# Fitting a three-helix minibinder to a ribosomal subunit interface protein

How does a small helical protein cover a surface where greasy and charged side chains lie side by side? On this ribosomal subunit interface protein from Candidatus Buchananbacteria, phenylalanines and leucines share the site with lysines, arginines and aspartates. Burying the hydrocarbon is usually favorable, but any polar group buried along with it needs a partner to replace the water it loses.

The target sequence is: MNINFKRVDIILSEQQESRYLDKIQEICRFLKDFCPLGSGDLELGRTTVHHQGGDVFYAKARLNFPAKSFYVEKTAESIDAAFDIMKNRLDNEIRQYKDKLLAERRRGGRMRRLMKSFKFWDKLR

The 63-residue starting binder is: SEERRRFIEEGARLYRRRQQQQQQQQRRGFESSAEAAERLQRQMRASPEGRLVIAAQYLAILA

Structure prediction before any mutation:
């Protein structure tokens, strides 16, 4: 999956950056042959601190696929914490999406449309 | 299941080609990444080829 990485007002080692990207790429086990279709943005940063409460860090992920996009933004008192909270939410949203599709398959509506599209694919070749 | 795999692979190729075309157009644009993604998804749902790509996504996820 092609992920654009952006950092804002933070310092990350190459090892840290690779670990964050690898964790985002873990969804490829779930998506298999569709993982190359995925694209997205991962942004890790620090907000501007104008209060005496110290720095607030954030993690944003946007993942785009043909029929679905996921967007999660979380803040925390460290980059690792912000990323972990964001990643856990992202995993939950992906799981909910799969559960929604399985429920729709059981009802037959979307699956009938998929089967019609498969027949049209043979014509388009 | 070989037919399913080929269908999914063709869907992947078609989507990647459309993403590249949109990205080239977007370099002149003023559209955010989120807006570009939503526009592409609407375009995919509106065309026969795009619906095949969406079907391939669903088959890959549900398999």
């Amino acid at each position: 999956m092609n992920i654009n990485f952006k950092r804002v007002d933070i310092i990350l080692s190459e090892q840290q950056e690779s670990r964050y990207l690898d964790k985002i790429q873990e969804i490829c086990r779930f998506l298999k042959d569709f993982c190359p279709l995925g694209s997205g943005d991962l942004e890790l940063g620090r907000t501007t601190v104008h209060h005496q409460g110290g720095d607030v860090f954030y993690a944003k992920a946007r993942l785009n696929f043909p029929a679905k996009s996921f967007y999660v933004e979380k803040t925390a008192e460290s980059i690792d914490a912000a990323f972990d909270i964001m990643k856990n939410r992202l995993d939950n949203e992906i799981r909910q999406y799969k559960d929604k599709l399985l429920a729709e398959r059981r009802r037959g509506g979307r699956m009938r449309r998929l089967m019609k599209s498969f027949k049209f694919w043979d014509k388009l070749r | 299941s070989e037919e399913r795999r080929r269908f999914i692979e063709e869907g992947a190729r078609l989507y990647r080609r459309r993403q590249q075309q949109q990205q080239q157009q977007q370099r002149r644009g003023f559209e955010s990444s989120a807006e570009a993604a939503e526009r592409l998804q609407r375009q995919m749902r509106a065309s026969p080829e795009g619906r095949l790509v969406i079907a391939a996504q669903y088959l890959a996820i549900l398999a």

Every structure and outcome here is computed, so effects on binding are informed guesses and have not been measured. Each step makes a few substitutions in the running best, which begins as the starting binder, and is compared with it. Substitutions always refer to the binder.

## Helix 3 and its neighbors

What happens when Arg16Tyr is paired with Leu52Ala? The design ranks worse. Binder Arg16, on helix 1, only grazes target Leu37, while Leu52, on helix 3, rests against target Ser117 and Trp121. Alanine offers less surface there, which may matter, but the variant has no reliable placement on the target, so its new contacts are unknown.

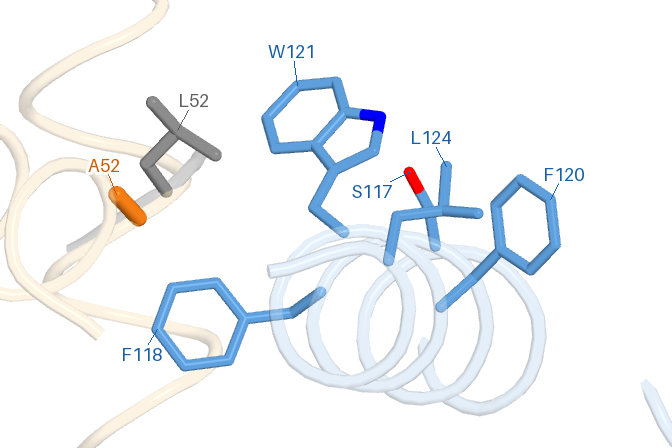
Leu52Ala near target Ser117, Phe118 and Trp121, with the old side chain in gray, the new one in orange and target residues in blue. Each close-up shows one of several predicted models, with close polar atoms joined by dashes; the text follows the consensus of the predictions, so the two can differ.

How do Ala60Phe and Ile61Thr fare? Predicted binding is far weaker, and the binder's position becomes uncertain. Its Ala60 lies against target Phe34, and its Ile61 nestles among target Phe30, Leu31, Lys98 and Leu101. A ring may crowd the first spot, and threonine may bring an unpartnered hydroxyl into the second.

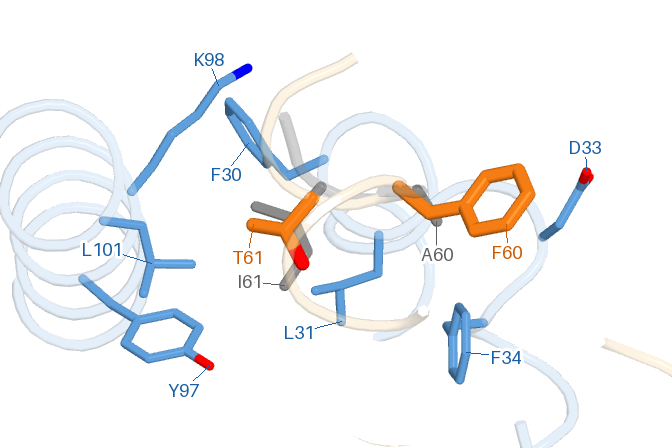
Ile61Thr and Ala60Phe with target Phe30, Leu31, Phe34, Lys98 and Leu101.

What about Ala60Gly with Leu62Lys? This pair ranks far worse, with no dependable docking. Binder Leu62 normally meets target Leu101, Leu102 and Met111, an oily patch that seems a poor home for a charge. Glycine also tends to loosen a helix, so either substitution could be responsible.

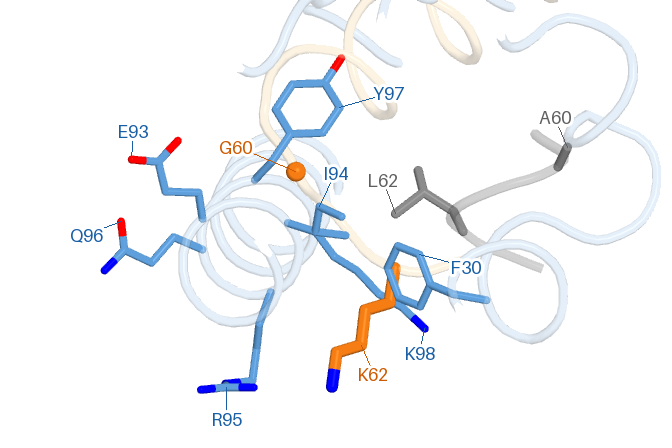
Leu62Lys and Ala60Gly, with the variant laid onto the earlier design's pose, near target Phe30, Tyr97 and Lys98.

Where do Tyr15Met, Ile61Glu and Leu62Tyr lead? They lead to much weaker predicted binding and no clear binding mode. Binder Tyr15 gives up the ring that covers target Leu37 and Pro66. At the end of helix 3, glutamate and a bulky tyrosine replace two aliphatic side chains that face the target's leucines. Burying a carboxylate is a plausible cost, though it is not tested alone.

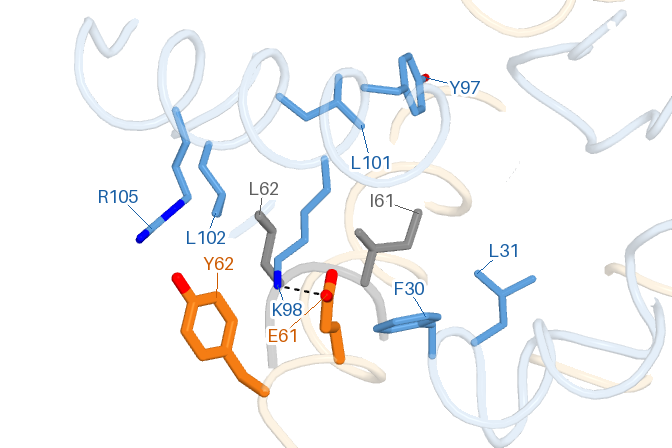
Ile61Glu and Leu62Tyr beside target Phe30, Leu31, Leu101 and Leu102.

What comes of Ala56Val and Tyr58Ile? The variant ranks far worse and cannot be placed with confidence. Binder Ala56 sits against target Phe34. Tyr58 spans target Ala67, Leu101, Arg110 and Leu114, and hydrogen bonds to that arginine. Both replacements are hydrophobic, so shape may be the issue: each branches close to the backbone, and isoleucine lacks tyrosine's reach and its hydroxyl.

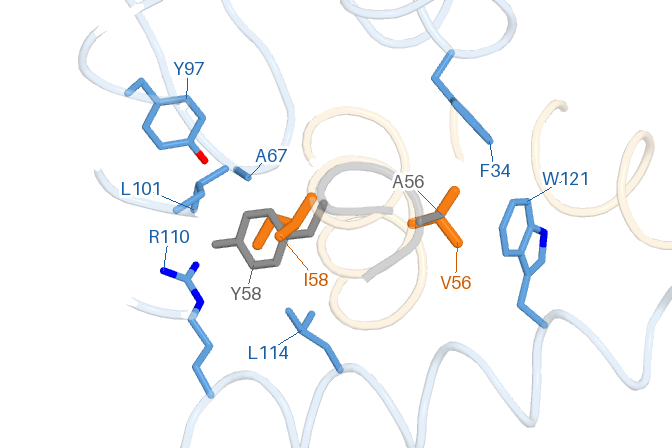
Tyr58Ile and Ala56Val with target Phe34, Leu101, Arg110 and Leu114.

How does the binder respond to Arg51Glu, Ala55Gly and Ala60Thr? Its predicted binding is far weaker, again without a trustworthy pose. In the running best, Arg51 merely brushes target Ser117, while Ala55 and Ala60 touch target Leu114 and Phe34, respectively. Glycine and threonine both favor helices less than alanine does, so helix 3 itself may suffer.

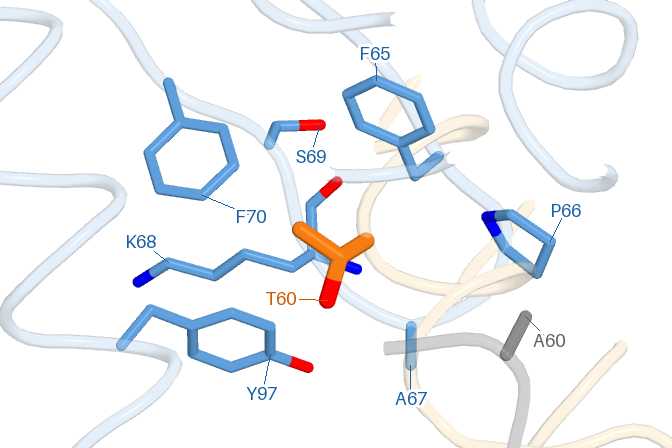
Ala60Thr, with the variant laid onto the earlier design's pose, near target Phe65, Pro66, Ala67 and Tyr97.

## Around the target's Pro66 loop

What do Gln41Arg and Ile61Val do together? The ranking is essentially unchanged, and the starting binder remains the running best. Its Gln41, on helix 2, hydrogen bonds to the backbone of target Phe65 and Lys68 and to Ser69. Arginine keeps the Phe65 and Ser69 bonds and lies along Pro66, Ala67 and Lys68. Binder Val61 keeps target Lys98 and Leu101, trading Phe30 and Leu31 for Phe34. Both replacements preserve much of the original chemistry, which may explain the tie.

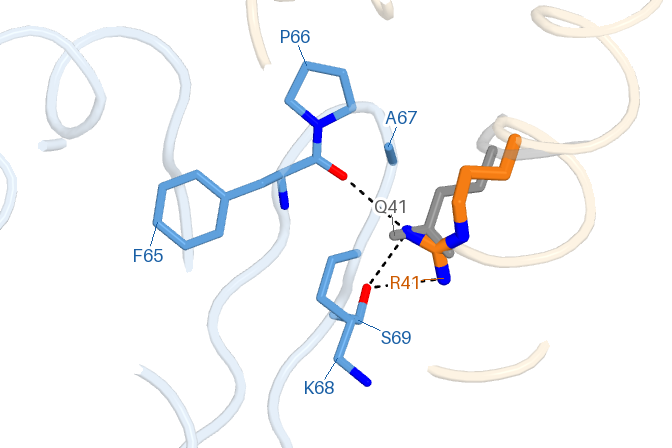
Gln41Arg alongside the target stretch from Phe65 to Ser69.

What is the effect of Glu10Arg, Arg51Gln and Gln57Arg? The design ranks much worse, and its pose is unresolved. Binder Glu10 leans on target Trp121, and Arg51 makes little contact. Gln57 lies among target Phe34, Pro66 and Ala67, bonding to the Ala67 backbone. That largely nonpolar recess may not suit arginine's charge, though the other substitutions could contribute.

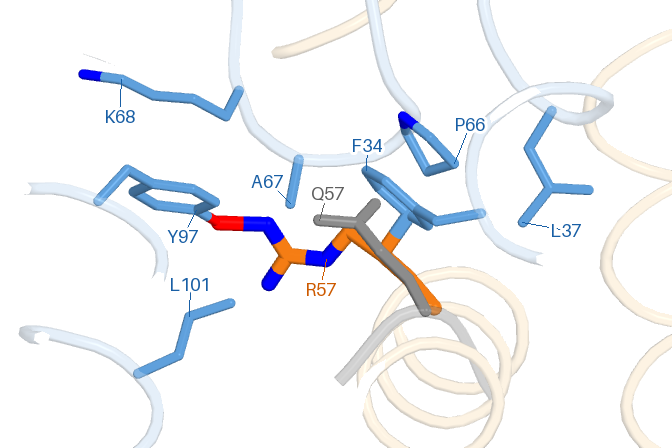
Gln57Arg among target Phe34, Pro66, Ala67 and Tyr97.

And Leu52Gln with Gln57Phe? Predicted binding is far stronger, and this becomes the running best. Binder Phe57 gives up the backbone hydrogen bond but keeps target Phe34, Pro66 and Ala67 and adds Phe65 and Tyr97. An aromatic ring among other rings is a likely reason for the gain, although the pair is never separated.

Binder Gln52 now meets target Phe118 instead of Ser117 and Trp121. On helix 1, Ser1 and Glu3 reach target Lys123 and Phe7 reaches Leu124. Binder Glu10 leaves target Trp121, and a close approach between like charges, binder Arg6 and target Arg125, disappears.

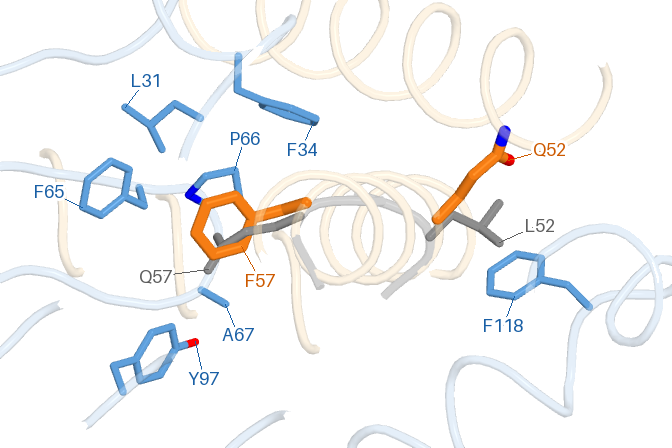
Gln57Phe and Leu52Gln with target Phe34, Phe65, Pro66, Tyr97 and Phe118.

## Along helices 1 and 2

How do Phe7Leu and Ala12Leu compare with this running best? They rank far worse. Binder Leu7 keeps target Phe118 but exchanges Leu124 for Phe120, while position 12 moves from target Asp33 and Phe34 to Leu37. The binder also loses contacts between its Ser1 and target Lys123, its Tyr15 and target Phe34, and its Met44 and target Pro66. The leucines find hydrophobic partners, but apparently at the expense of the wider fit.

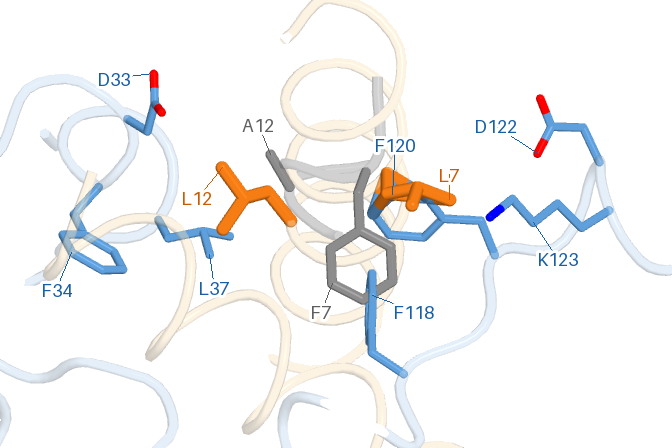
Phe7Leu and Ala12Leu with target Asp33, Phe34, Leu37, Phe118 and Phe120.

What follows from Glu9Asp, Tyr15Leu and Gln41Tyr? Predicted binding is much weaker, and the binder shifts. Its Asp9 no longer sits near the like charge of target Asp33, but Leu15 loses target Phe34. Tyr41 touches target Ala67 and makes none of glutamine's hydrogen bonds. New bonds form to target Ser39 and Arg62, yet they seem not to compensate, and helix 1 also lets go of target Lys123 and Leu124.

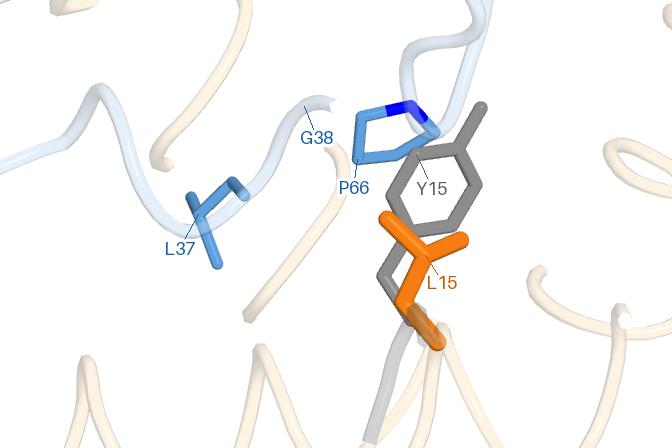
Tyr15Leu, with the old binder laid onto the new pose, near target Leu37, Gly38 and Pro66.

What if Arg4Asp accompanies Gln41Ile? The design ranks far worse, and the pose moves. Binder Arg4 lies near target Arg105, so reversing its charge might look helpful, but it also bonds to the backbone of target Leu124. Asp4 finds no steady partner. Ile41 touches target Ala67 and Lys68 with a side chain that cannot hydrogen bond. The lost bonds probably contribute, along with helix 1's lost hold on target Lys123 and Leu124.

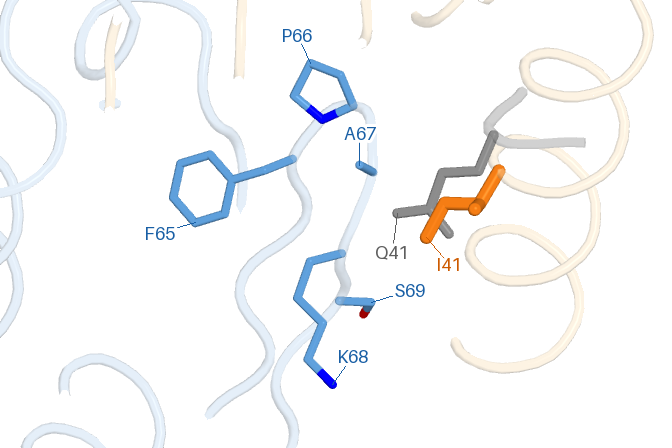
Gln41Ile beside target Phe65, Ala67, Lys68 and Ser69.

How do Ser1Leu, Ala34Val and Tyr58Phe turn out? Predicted binding is far weaker. Binder Val34 still touches target Arg62, and Phe58 keeps tyrosine's current neighbors, target Ala67, Leu101, Met111, Leu114 and Met115. The visible losses are on helix 1: Leu1 lacks serine's bond to the target Lys123 backbone, and Glu3, Phe7 and Tyr15 each lose a contact. These contacts do not establish which substitution is responsible.

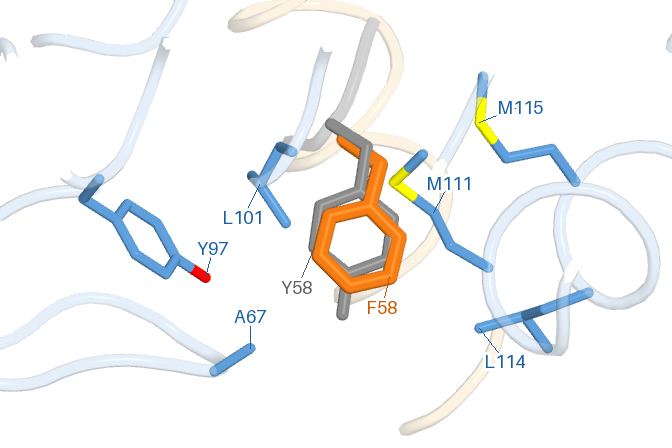
Tyr58Phe among target Ala67, Leu101, Met111, Leu114 and Met115.

What happens with Phe7Arg and Glu9Arg? The variant ranks much worse and settles in a different position. Binder Arg9 could in principle pair with target Asp33, but neither new arginine holds a steady contact. Removing the binder's Phe7 ring from target Phe118 and Leu124 plausibly loosens helix 1, which also loses target Lys123.

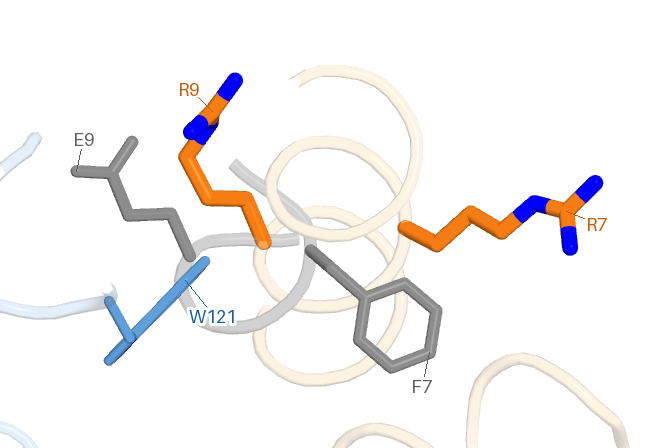
Phe7Arg and Glu9Arg, with the old binder laid onto the new pose, and target Trp121.

## Around the target's Phe34 and Pro66 loops

What do Ala55Leu and Ala56Phe bring? They bring far weaker predicted binding, with no convincing arrangement of the complex. Binder Ala55 already touches target Leu114 and Phe118, and Ala56 touches target Phe34. If a methyl group is enough to reach the target, larger side chains may simply push helix 3 away.

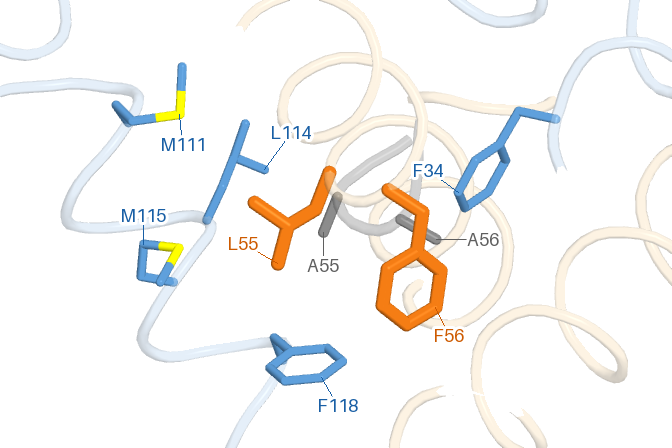
Ala55Leu and Ala56Phe with target Phe34, Leu114 and Phe118.

How about Met44Leu with Ile61Val? The design ranks better and takes over as the running best. Binder Leu44 touches target Pro66, as methionine does. Ile61 has by this point only target Tyr97 as a partner, whereas Val61 meets Phe30, Leu31, Tyr97, Lys98 and Leu101. Binder Ala60 also gains target Leu31. The smaller valine may let the helix end settle more closely, but it was part of a tie earlier, so the benefit could depend on Phe57 or come from Leu44.

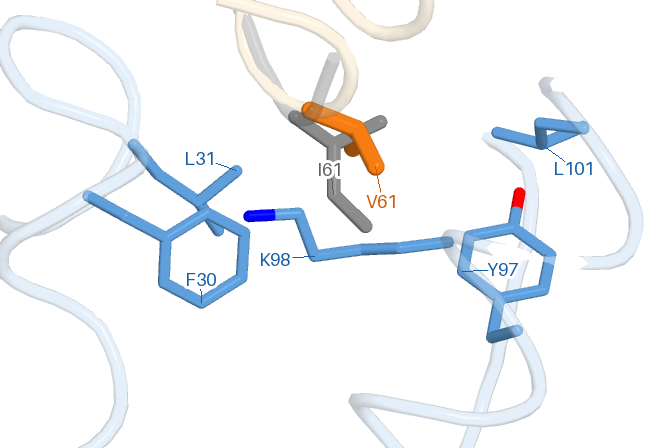
Ile61Val among target Phe30, Leu31, Tyr97, Lys98 and Leu101.

What is the result of Ala12Gln and Gln41His? This combination ranks far worse. Binder Gln12 gains a bond to the target Asp33 backbone and a contact with Leu37. His41 keeps the bond to the target Phe65 backbone but touches Ser69 without bonding to it. Binder Ile8 and Ala37 also lose target Phe34 and Asn64, respectively. A rigid ring may be less able than glutamine or arginine to satisfy both hydrogen-bond partners.

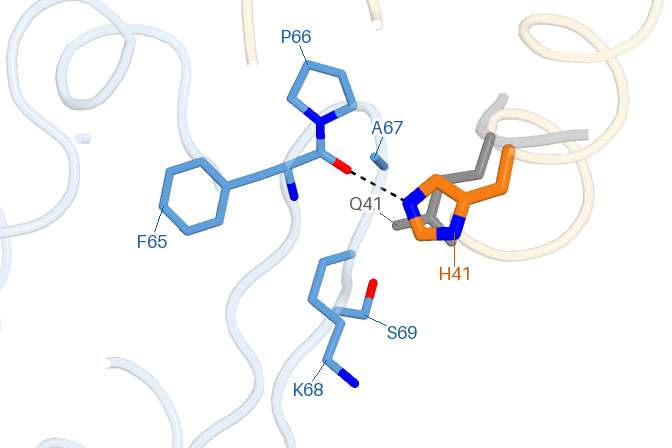
Gln41His next to target Phe65, Lys68 and Ser69.

And what if Ala12Gln comes with Leu59Ala and Ala60Ser? Predicted binding is stronger, making this the running best. Binder Gln12 again bonds to the target Asp33 backbone and touches Phe34 and Leu37, which points toward His41 as the previous step's problem. Binder Ser60 leaves target Leu31, touches Phe34 and bonds to both the backbone and side chain of Asp33. Ala59 gives up leucine's contact with target Leu124 and only skims Met115.

The new hydrogen bonds plausibly outweigh that loss, though the three substitutions share the credit. Serine supplies a hydroxyl without threonine's extra methyl, which may matter in a tight space.

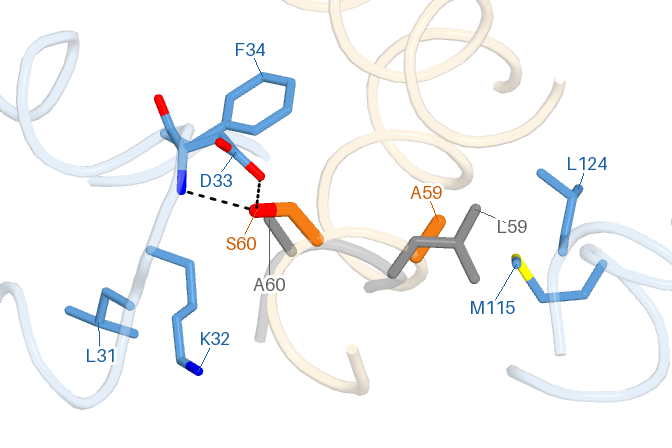
Ala60Ser and Leu59Ala with target Leu31, Asp33, Phe34, Met115 and Leu124.

## What this target asks of a binder

The best design overall carries Ala12Gln, Met44Leu, Leu52Gln, Gln57Phe, Leu59Ala, Ala60Ser and Ile61Val. It ranks far better than the start, and its interface is predicted with confidence.

Its sequence is: SEERRRFIEEGQRLYRRRQQQQQQQQRRGFESSAEAAERLQRQLRASPEGRQVIAAFYASVLA

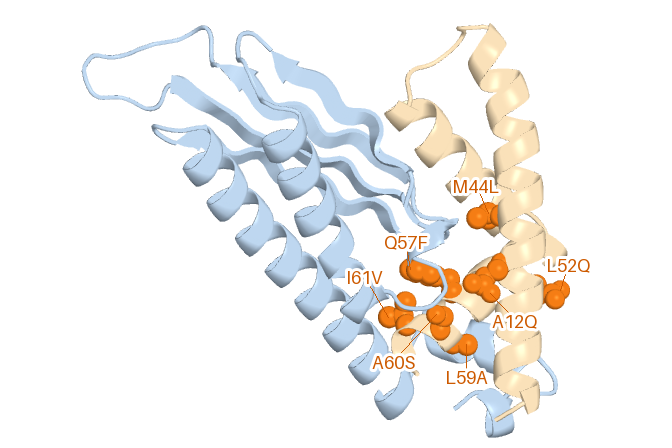
The whole final complex, with the target in pale blue, the binder in pale orange and side chains that differ from the start as orange spheres.

The predictions favor a hydrophobic face on binder helix 3, with each side chain sized to its place. That means phenylalanine at 57 among target Phe34, Phe65 and Tyr97, and tyrosine at 58 across target Leu101, Met111 and Leu114. Valine at 61 and leucine at 62 continue along the target helix bearing Leu101, while alanines at 55 and 56 leave room for a close approach. On helix 1, the favored designs keep Phe7 against target Phe118 and Leu124, and Tyr15 against target Phe34, Leu37 and Pro66.

Polar side chains are favored where they have specific partners. Binder position 41 appears to need a flexible hydrogen bonder, such as glutamine, for the target's Phe65 backbone and Ser69. Binder Gln12 and Ser60 both engage target Asp33.

The predictions argue against charges at binder positions 7, 57, 61 and 62, bulk at 55, 56 and 60, glycine in helix 3, and rings or purely hydrophobic side chains at 41. Because every step combines substitutions, each of these preferences remains an inference.